Engineer: An isoleucine on one strand of the target sits among the nanobody's leucine and aromatic side chains. The target is an SbsA Ig-like domain-containing protein from Flavobacterium.

Its sequence: MKKITLDPSIAAVVDIENIAHNERVVINFTSDANWVGDFAFKVYNSEKKNSEIVVVNALIVQDNQMTLTLEPAPQNIPDGTKYYEISSVSTKRLLFKGSLKINR

The starting nanobody, numbered sequentially: QVQLVESGGGLVQAGGTLKLSCAASGSDLPFLQMAWYRQAPGKQRELVASIFRSGSTYYADSVKGRFTISKDNAENTLYLRMNSLKPEDTAVYYCKAILILDDEVYPYWGQGTQVTVSS

Backbone model:
């Protein structure tokens, strides 16, 4: 289990790697407090601010657990290195970001 | 603006079956995800089941094997078939839809339908 202390002013960097193109991966983000509201998962071609968004999805929230389900093939996430962000839908606060690496 | 209308709730004996429906207003809605939540008196609203645009599903541990979520894309209707109902399943059940428009995410909720399971 990996523990990360969230700074309210800075998104946590969590790299997601070694995901196979045809794999289904479930990632849980567990907090000491309940997650409030809805959260968006966005995938970008590069780290640059103006990068093209290639995928948008939503996370499942239950109490203090926020769940990202990754299925690169049916979700049209390209192979190779991409970058992701998880943000609050209502406040736009960026909570998590990092690389997203999908293997062929 | 999307409206969600739940139906199919009611009173049922323990061990019984119910099928909930959630009709979404509009045509060609760009659904990212739809879900069923429930809220029992005095408790927080909890996720029951979800279905993604890809067709993948998620179920809370408390309902796995008993509940089935499905979606009719032609009718824009979300379903929850509930088998082997228990008194602990008593709650108001809410439909939720998450849409994507211009790369932004928009959540919508229904008004809820009551499910009561008697022992």
């Amino acid at each position: 289990m990996k523990k990360i202390t969230l700074d309210p002013s800075i998104a946590a960097v969590v790299d997601i790697e070694n995901i196979a193109h045809n794999e289904r991966v479930v990632i849980n983000f567990t907090s000491d407090a309940n997650w409030v509201g809805d959260f968006a998962f966005k995938v970008y071609n590069s780290e640059k601010k103006n990068s093209e968004i290639v995928v948008v999805n939503a996370l499942i929230v239950q109490d203090n657990q926020m769940t990202l389900t990754l299925e690169p093939a049916p979700q049209n996430i390209p192979d190779g290195t991409k970058y992701y962000e998880i943000s609050s839908v209502s406040t736009k606060r960026l909570l998590f970001k990092g690389s997203l690496k999908i293997n062929r | 603006q999307v409206q969600l209308v739940e139906s199919g709730g009611g009173l049922v004996q323990a061990g019984g079956t119910l099928k909930l429906s959630c009709a979404a207003s509009g045509s060609d809605l760009p659904f990212l995800q739809m879900a069923w939540y429930r809220q029992a008196p005095g408790k927080q609203r909890e996720l029951v089941a979800s279905i993604f645009r890809s067709g993948s599903t998620y179920y809370a541990d408390s309902v796995k094997g008993r509940f089935t979520i499905s979606k009719d894309n032609a009718e824009n209707t979300l379903y929850l078939r509930m088998n082997s109902l228990k008194p602990e399943d008593t709650a108001v059940y809410y439909c939720k839809a998450i849409l994507i428009l211009d790369d932004e995410v928009y959540p919508y909720w229904g008004q809820g339908t009551q499910v009561t399971v008697s022992s």

What surrounds that isoleucine, I60?

Analyst: Binder L47, F52 and Y58 pack against it, while CDR3 covers target A40, V56, A58 and V89 and pairs with charged D38, K42 and K92. The structures, and every verdict on whether binding rises, falls or holds, are computed rather than measured.

Engineer: What does the first step, Y58D with D103N, do?

Analyst: The pair is predicted to bind more tightly and becomes the parent sequence. In CDR2, position 58 trades packing on target I60 for a salt bridge with R24. In CDR3, N103 keeps the backbone hydrogen bond to target K42 and the packing on I53, and adds V56. Binder L32 loses V56, while Q33 gains a hydrogen bond to the target's A58 backbone. Neither mutation can take sole credit.

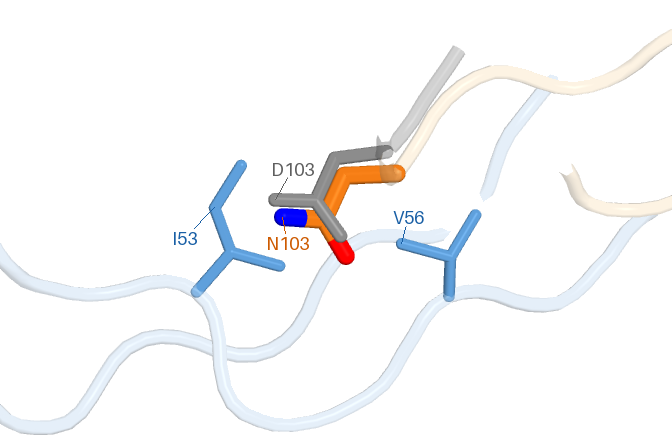
D103N near target I53 and V56, with the old side chain gray, the new one orange and target residues blue. Throughout, dashed lines are the polar contacts of just the one model drawn; the text follows the consensus of the predictions, so the two can differ.

Engineer: And L32F with P107K?

Analyst: The calculation strongly disfavors them, giving no reliable complex. In the parent sequence, CDR1's L32 rests on target N57 and CDR3's P107 on D38. A bulky ring or the loss of proline's rigidity could be responsible.

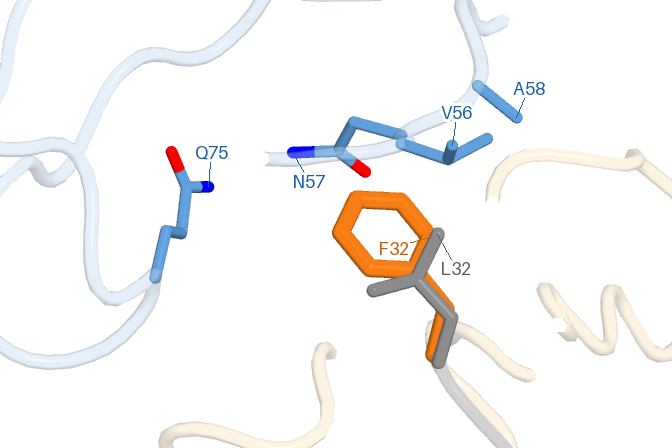
L32F laid onto the parent pose, near target V56, N57 and A58.

Engineer: How does V105L fare?

Analyst: Predicted binding is about the same, so valine stays. This CDR3 leucine keeps target A40 and V89 and also reaches V56 and A58. Binder F52 gains N57 but loses T69, and binder Q33 and Y37 lose their hydrogen bonds to the target backbone. Gains and losses may cancel.

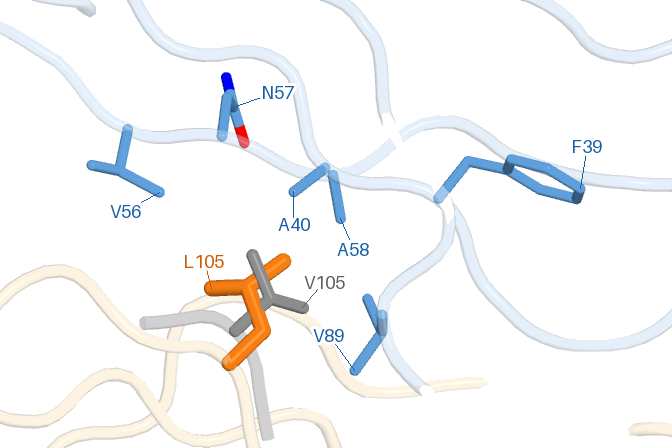
V105L among target A40, V56, A58 and V89.

Engineer: What about P107E?

Analyst: It is predicted to bind far worse, with no dependable pose. Glutamate would put a negative charge by target D38, but it also removes a ring that probably shapes CDR3. Since the lysine variant also fares badly, charge may not be the whole story.

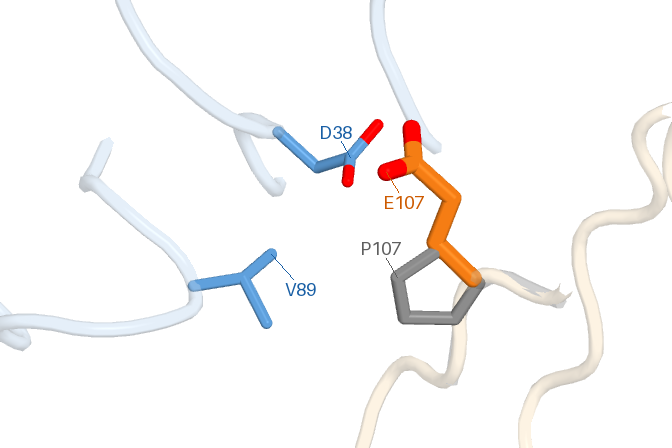
P107E laid onto the parent pose, near target D38 and V89.

Engineer: Take L32F with I98R.

Analyst: Much weaker binding is predicted, and the docking becomes uncertain. The parent's L32 contacts target N57, and I98 in CDR3 sits on A58. A long, charged arginine seems ill suited to that small nonpolar spot, though phenylalanine may share the blame.

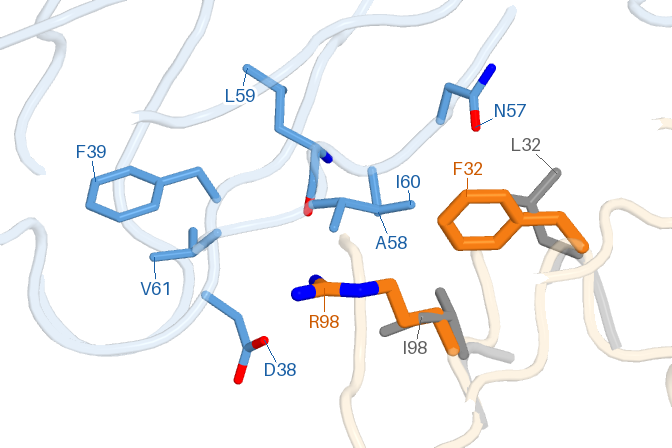
I98R and L32F laid onto the parent pose, near target D38 and N57 through V61.

Engineer: And I98P?

Analyst: This too is heavily disfavored by the calculation, which settles on no pose. Proline is nonpolar, but it may fall short of target A58 and distort the binder's backbone.

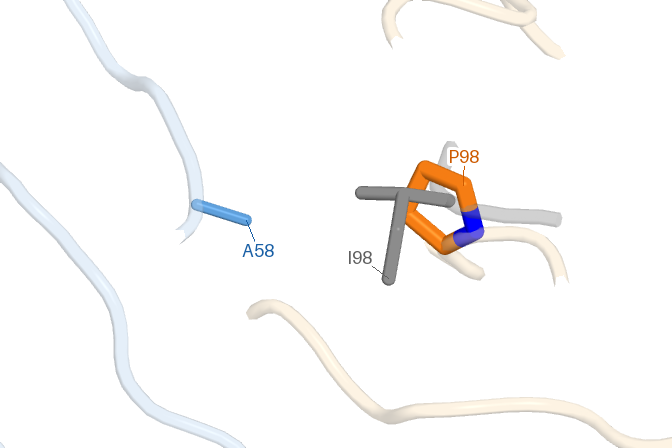
I98P laid onto the parent pose, beside target A58.

Engineer: What happens with T57W and P107D?

Analyst: They are predicted to bind far more weakly, without a trustworthy complex. T57 in CDR2 only grazes target R24, whereas aspartate would replace the proline against D38 with a like charge. The P107E result makes P107D the likelier cause, though tryptophan is not cleared.

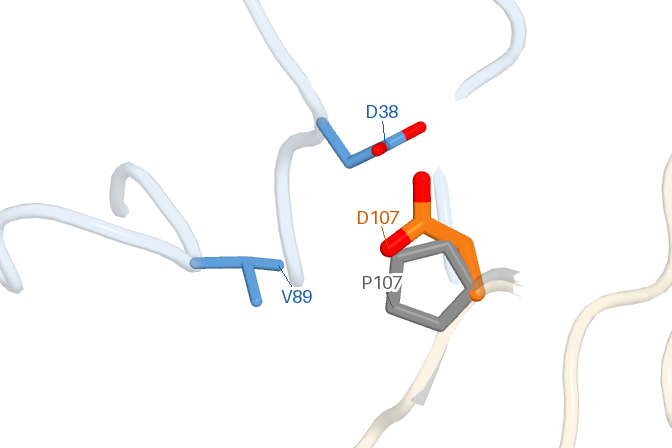
P107D laid onto the parent pose, near target D38 and V89.

Engineer: Does D102N matter?

Analyst: The calculation is essentially indifferent, and the parent sequence stands. Neither side chain at this CDR3 position holds a lasting contact with the target, so its charge appears unimportant.

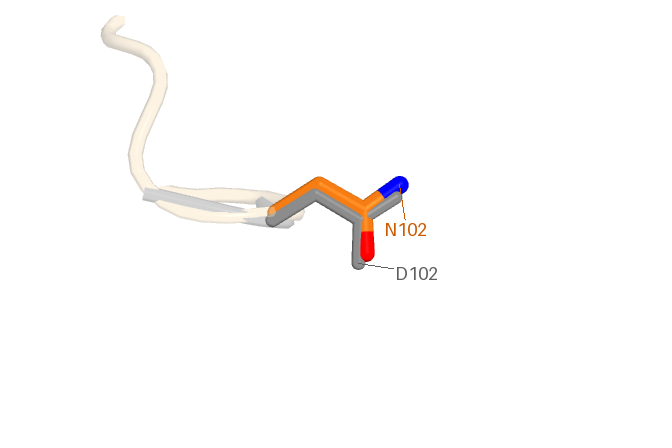
D102N, with no target residue close enough to draw.

Engineer: How about R53P?

Analyst: Predicted binding hardly moves, and the mutation is not kept. Neither residue at this CDR2 position consistently touches the target. Elsewhere, binder I100 gains target N57 as L32 loses it, and Q33 loses its hydrogen bond to A58.

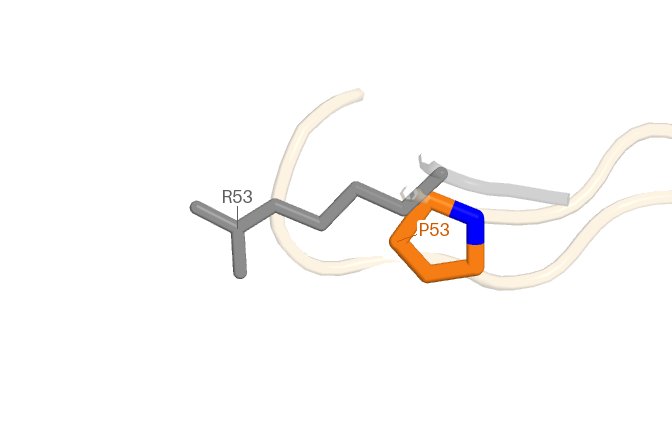
R53P, with no target residue in drawing range.

Engineer: What of K96H with V105L?

Analyst: That combination is predicted to bind much worse, and no pose is convincing. In the parent sequence, CDR3's K96 forms a salt bridge with target D38, and V105 covers A40 and V89. V105L alone is neutral, which points to histidine: shorter and mostly uncharged, it probably cannot sustain the bridge.

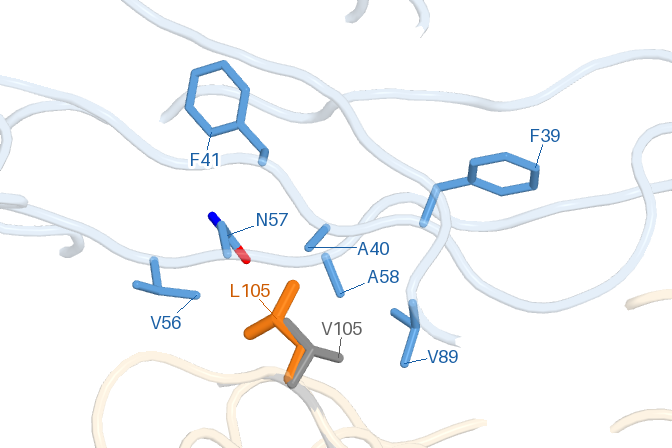
V105L laid onto the parent pose, among target A40, V56, A58 and V89.

Engineer: And I100V?

Analyst: The calculation favors it, and it joins the parent sequence. Both isoleucine and valine pack against target V56 from CDR3, so the contacts do not explain the gain. The smaller side chain may simply fit more easily.

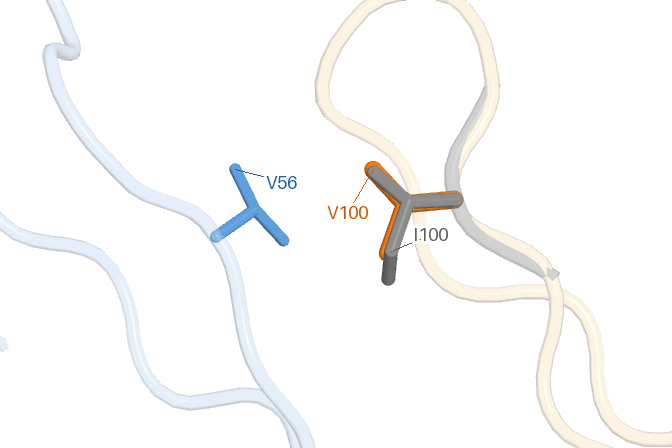
I100V beside target V56.

Engineer: What does R53P do on this parent sequence?

Analyst: Here it is predicted to bind more weakly and is left out. Position 53 still has no stable contact, but binder L32 again loses target N57, suggesting an indirect effect on neighboring CDR1.

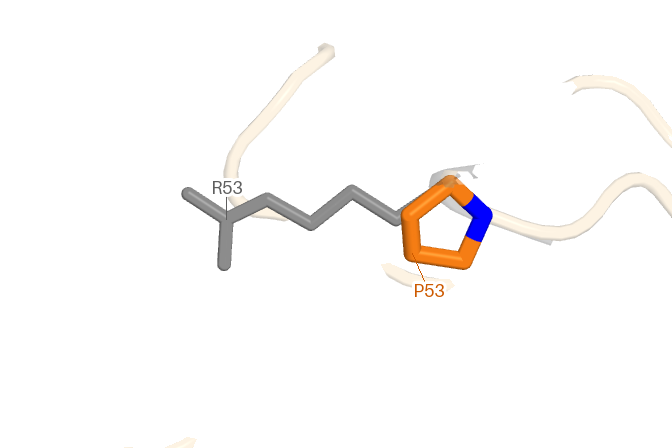
R53P, with no target residue near enough to show.

Engineer: And L32N together with R53P?

Analyst: Tighter binding is predicted, and both enter the parent sequence. N32 hydrogen-bonds to target N57 where leucine only packed, and binder Q33 gains packing on A58. P53 still has no steady partner. Since R53P alone is disfavored, asparagine appears to supply the gain, at least alongside proline, plausibly by matching one amide with another.

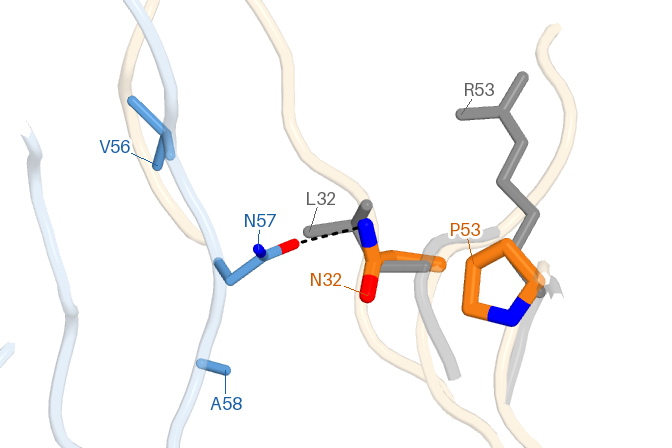
L32N and R53P, with target V56, N57 and A58.

Engineer: How do K96N and N103Y fare?

Analyst: They are strongly disfavored by the calculation, leaving the pose unresolved. Asparagine at 96 cannot form the salt bridge to target D38. Tyrosine might also crowd the place where N103 meets target K42, I53 and V56, but the effects cannot be separated.

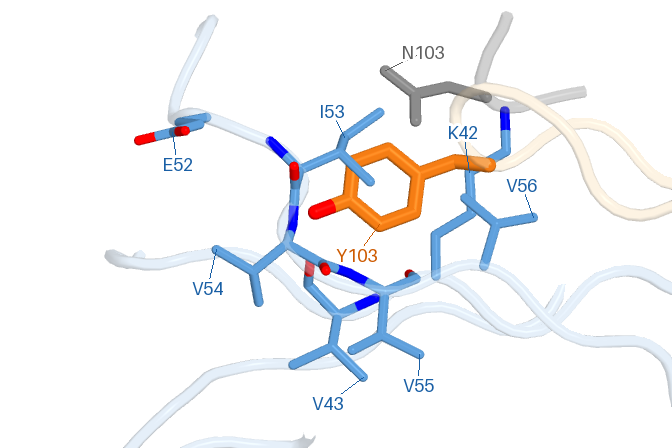
N103Y laid onto the parent pose, near target K42, I53 and V56.

Engineer: What about D58Q with K96T?

Analyst: This variant is predicted to bind far more weakly, with no credible docking. Both mutations remove a charge that forms a salt bridge, D58's with target R24 and K96's with D38. Either loss could matter.

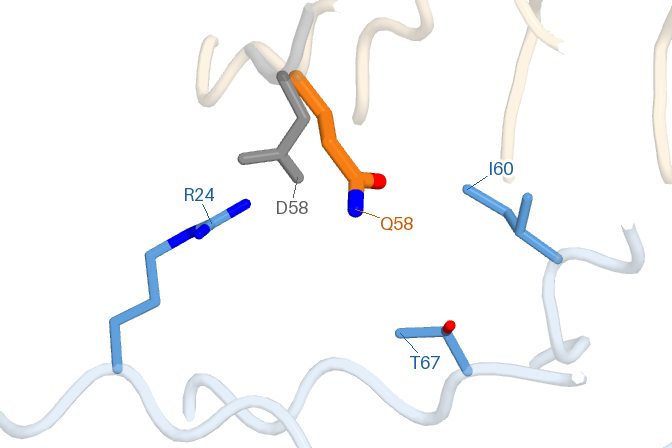
D58Q laid onto the parent pose, near target R24, I60 and T67.

Engineer: And F52G with I98D?

Analyst: Far worse binding is predicted, and the complex is ill defined. Glycine removes the CDR2 ring covering target I60 and T69, while aspartate brings a charge to nonpolar A58. Both plausibly undermine the hydrophobic center.

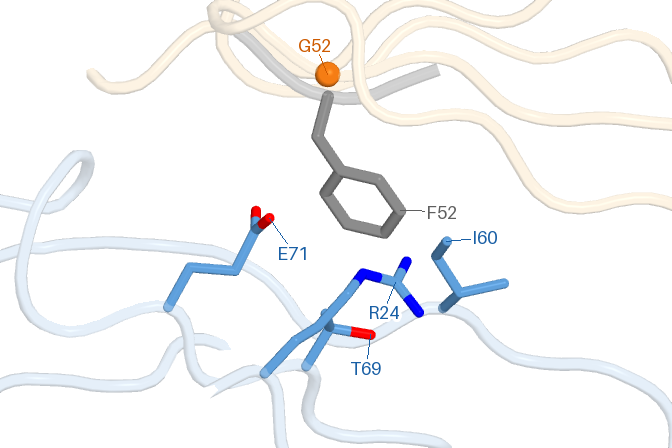
F52G laid onto the parent pose, near target R24, I60, T69 and E71.

Engineer: Which design comes out best?

Analyst: The one carrying L32N, R53P, Y58D, I100V and D103N. It is predicted to bind far better than the start, with a confidently modelled interface.

Its sequence: QVQLVESGGGLVQAGGTLKLSCAASGSDLPFNQMAWYRQAPGKQRELVASIFPSGSTDYADSVKGRFTISKDNAENTLYLRMNSLKPEDTAVYYCKAILVLDNEVYPYWGQGTQVTVSS

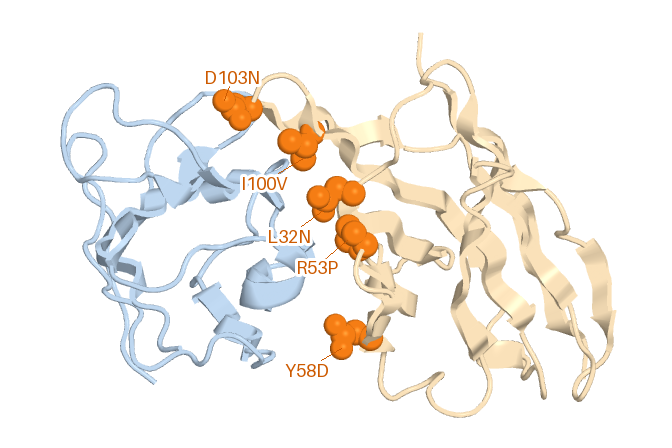
The final complex, target pale blue and binder pale orange, with side chains that differ from the start as orange spheres.

Engineer: What does this target want from a binder?

Analyst: The predictions favor a nonpolar center: binder L47 and F52 on target I60, I98 on A58, a compact V100 on V56, and valine or leucine at 105 over A40 and V89.

Around it, they favor complementary charges, with binder D58 facing R24, K96 facing D38, and E104 facing K42 and K92. Hydrogen bonds complete the modelled interface: binder N32 to N57, S54 and S56 to E71, the N103 backbone to K42, and Q33 and Y37 to the target backbone. Positions 47, 54, 56 and 104 are never varied, so their roles rest on the structure alone.

The calculation disfavors replacing I98 or P107, each supported by a single mutation. It also disfavors every variant that loses K96 or F52 or puts phenylalanine at 32, although those changes only appear alongside another mutation.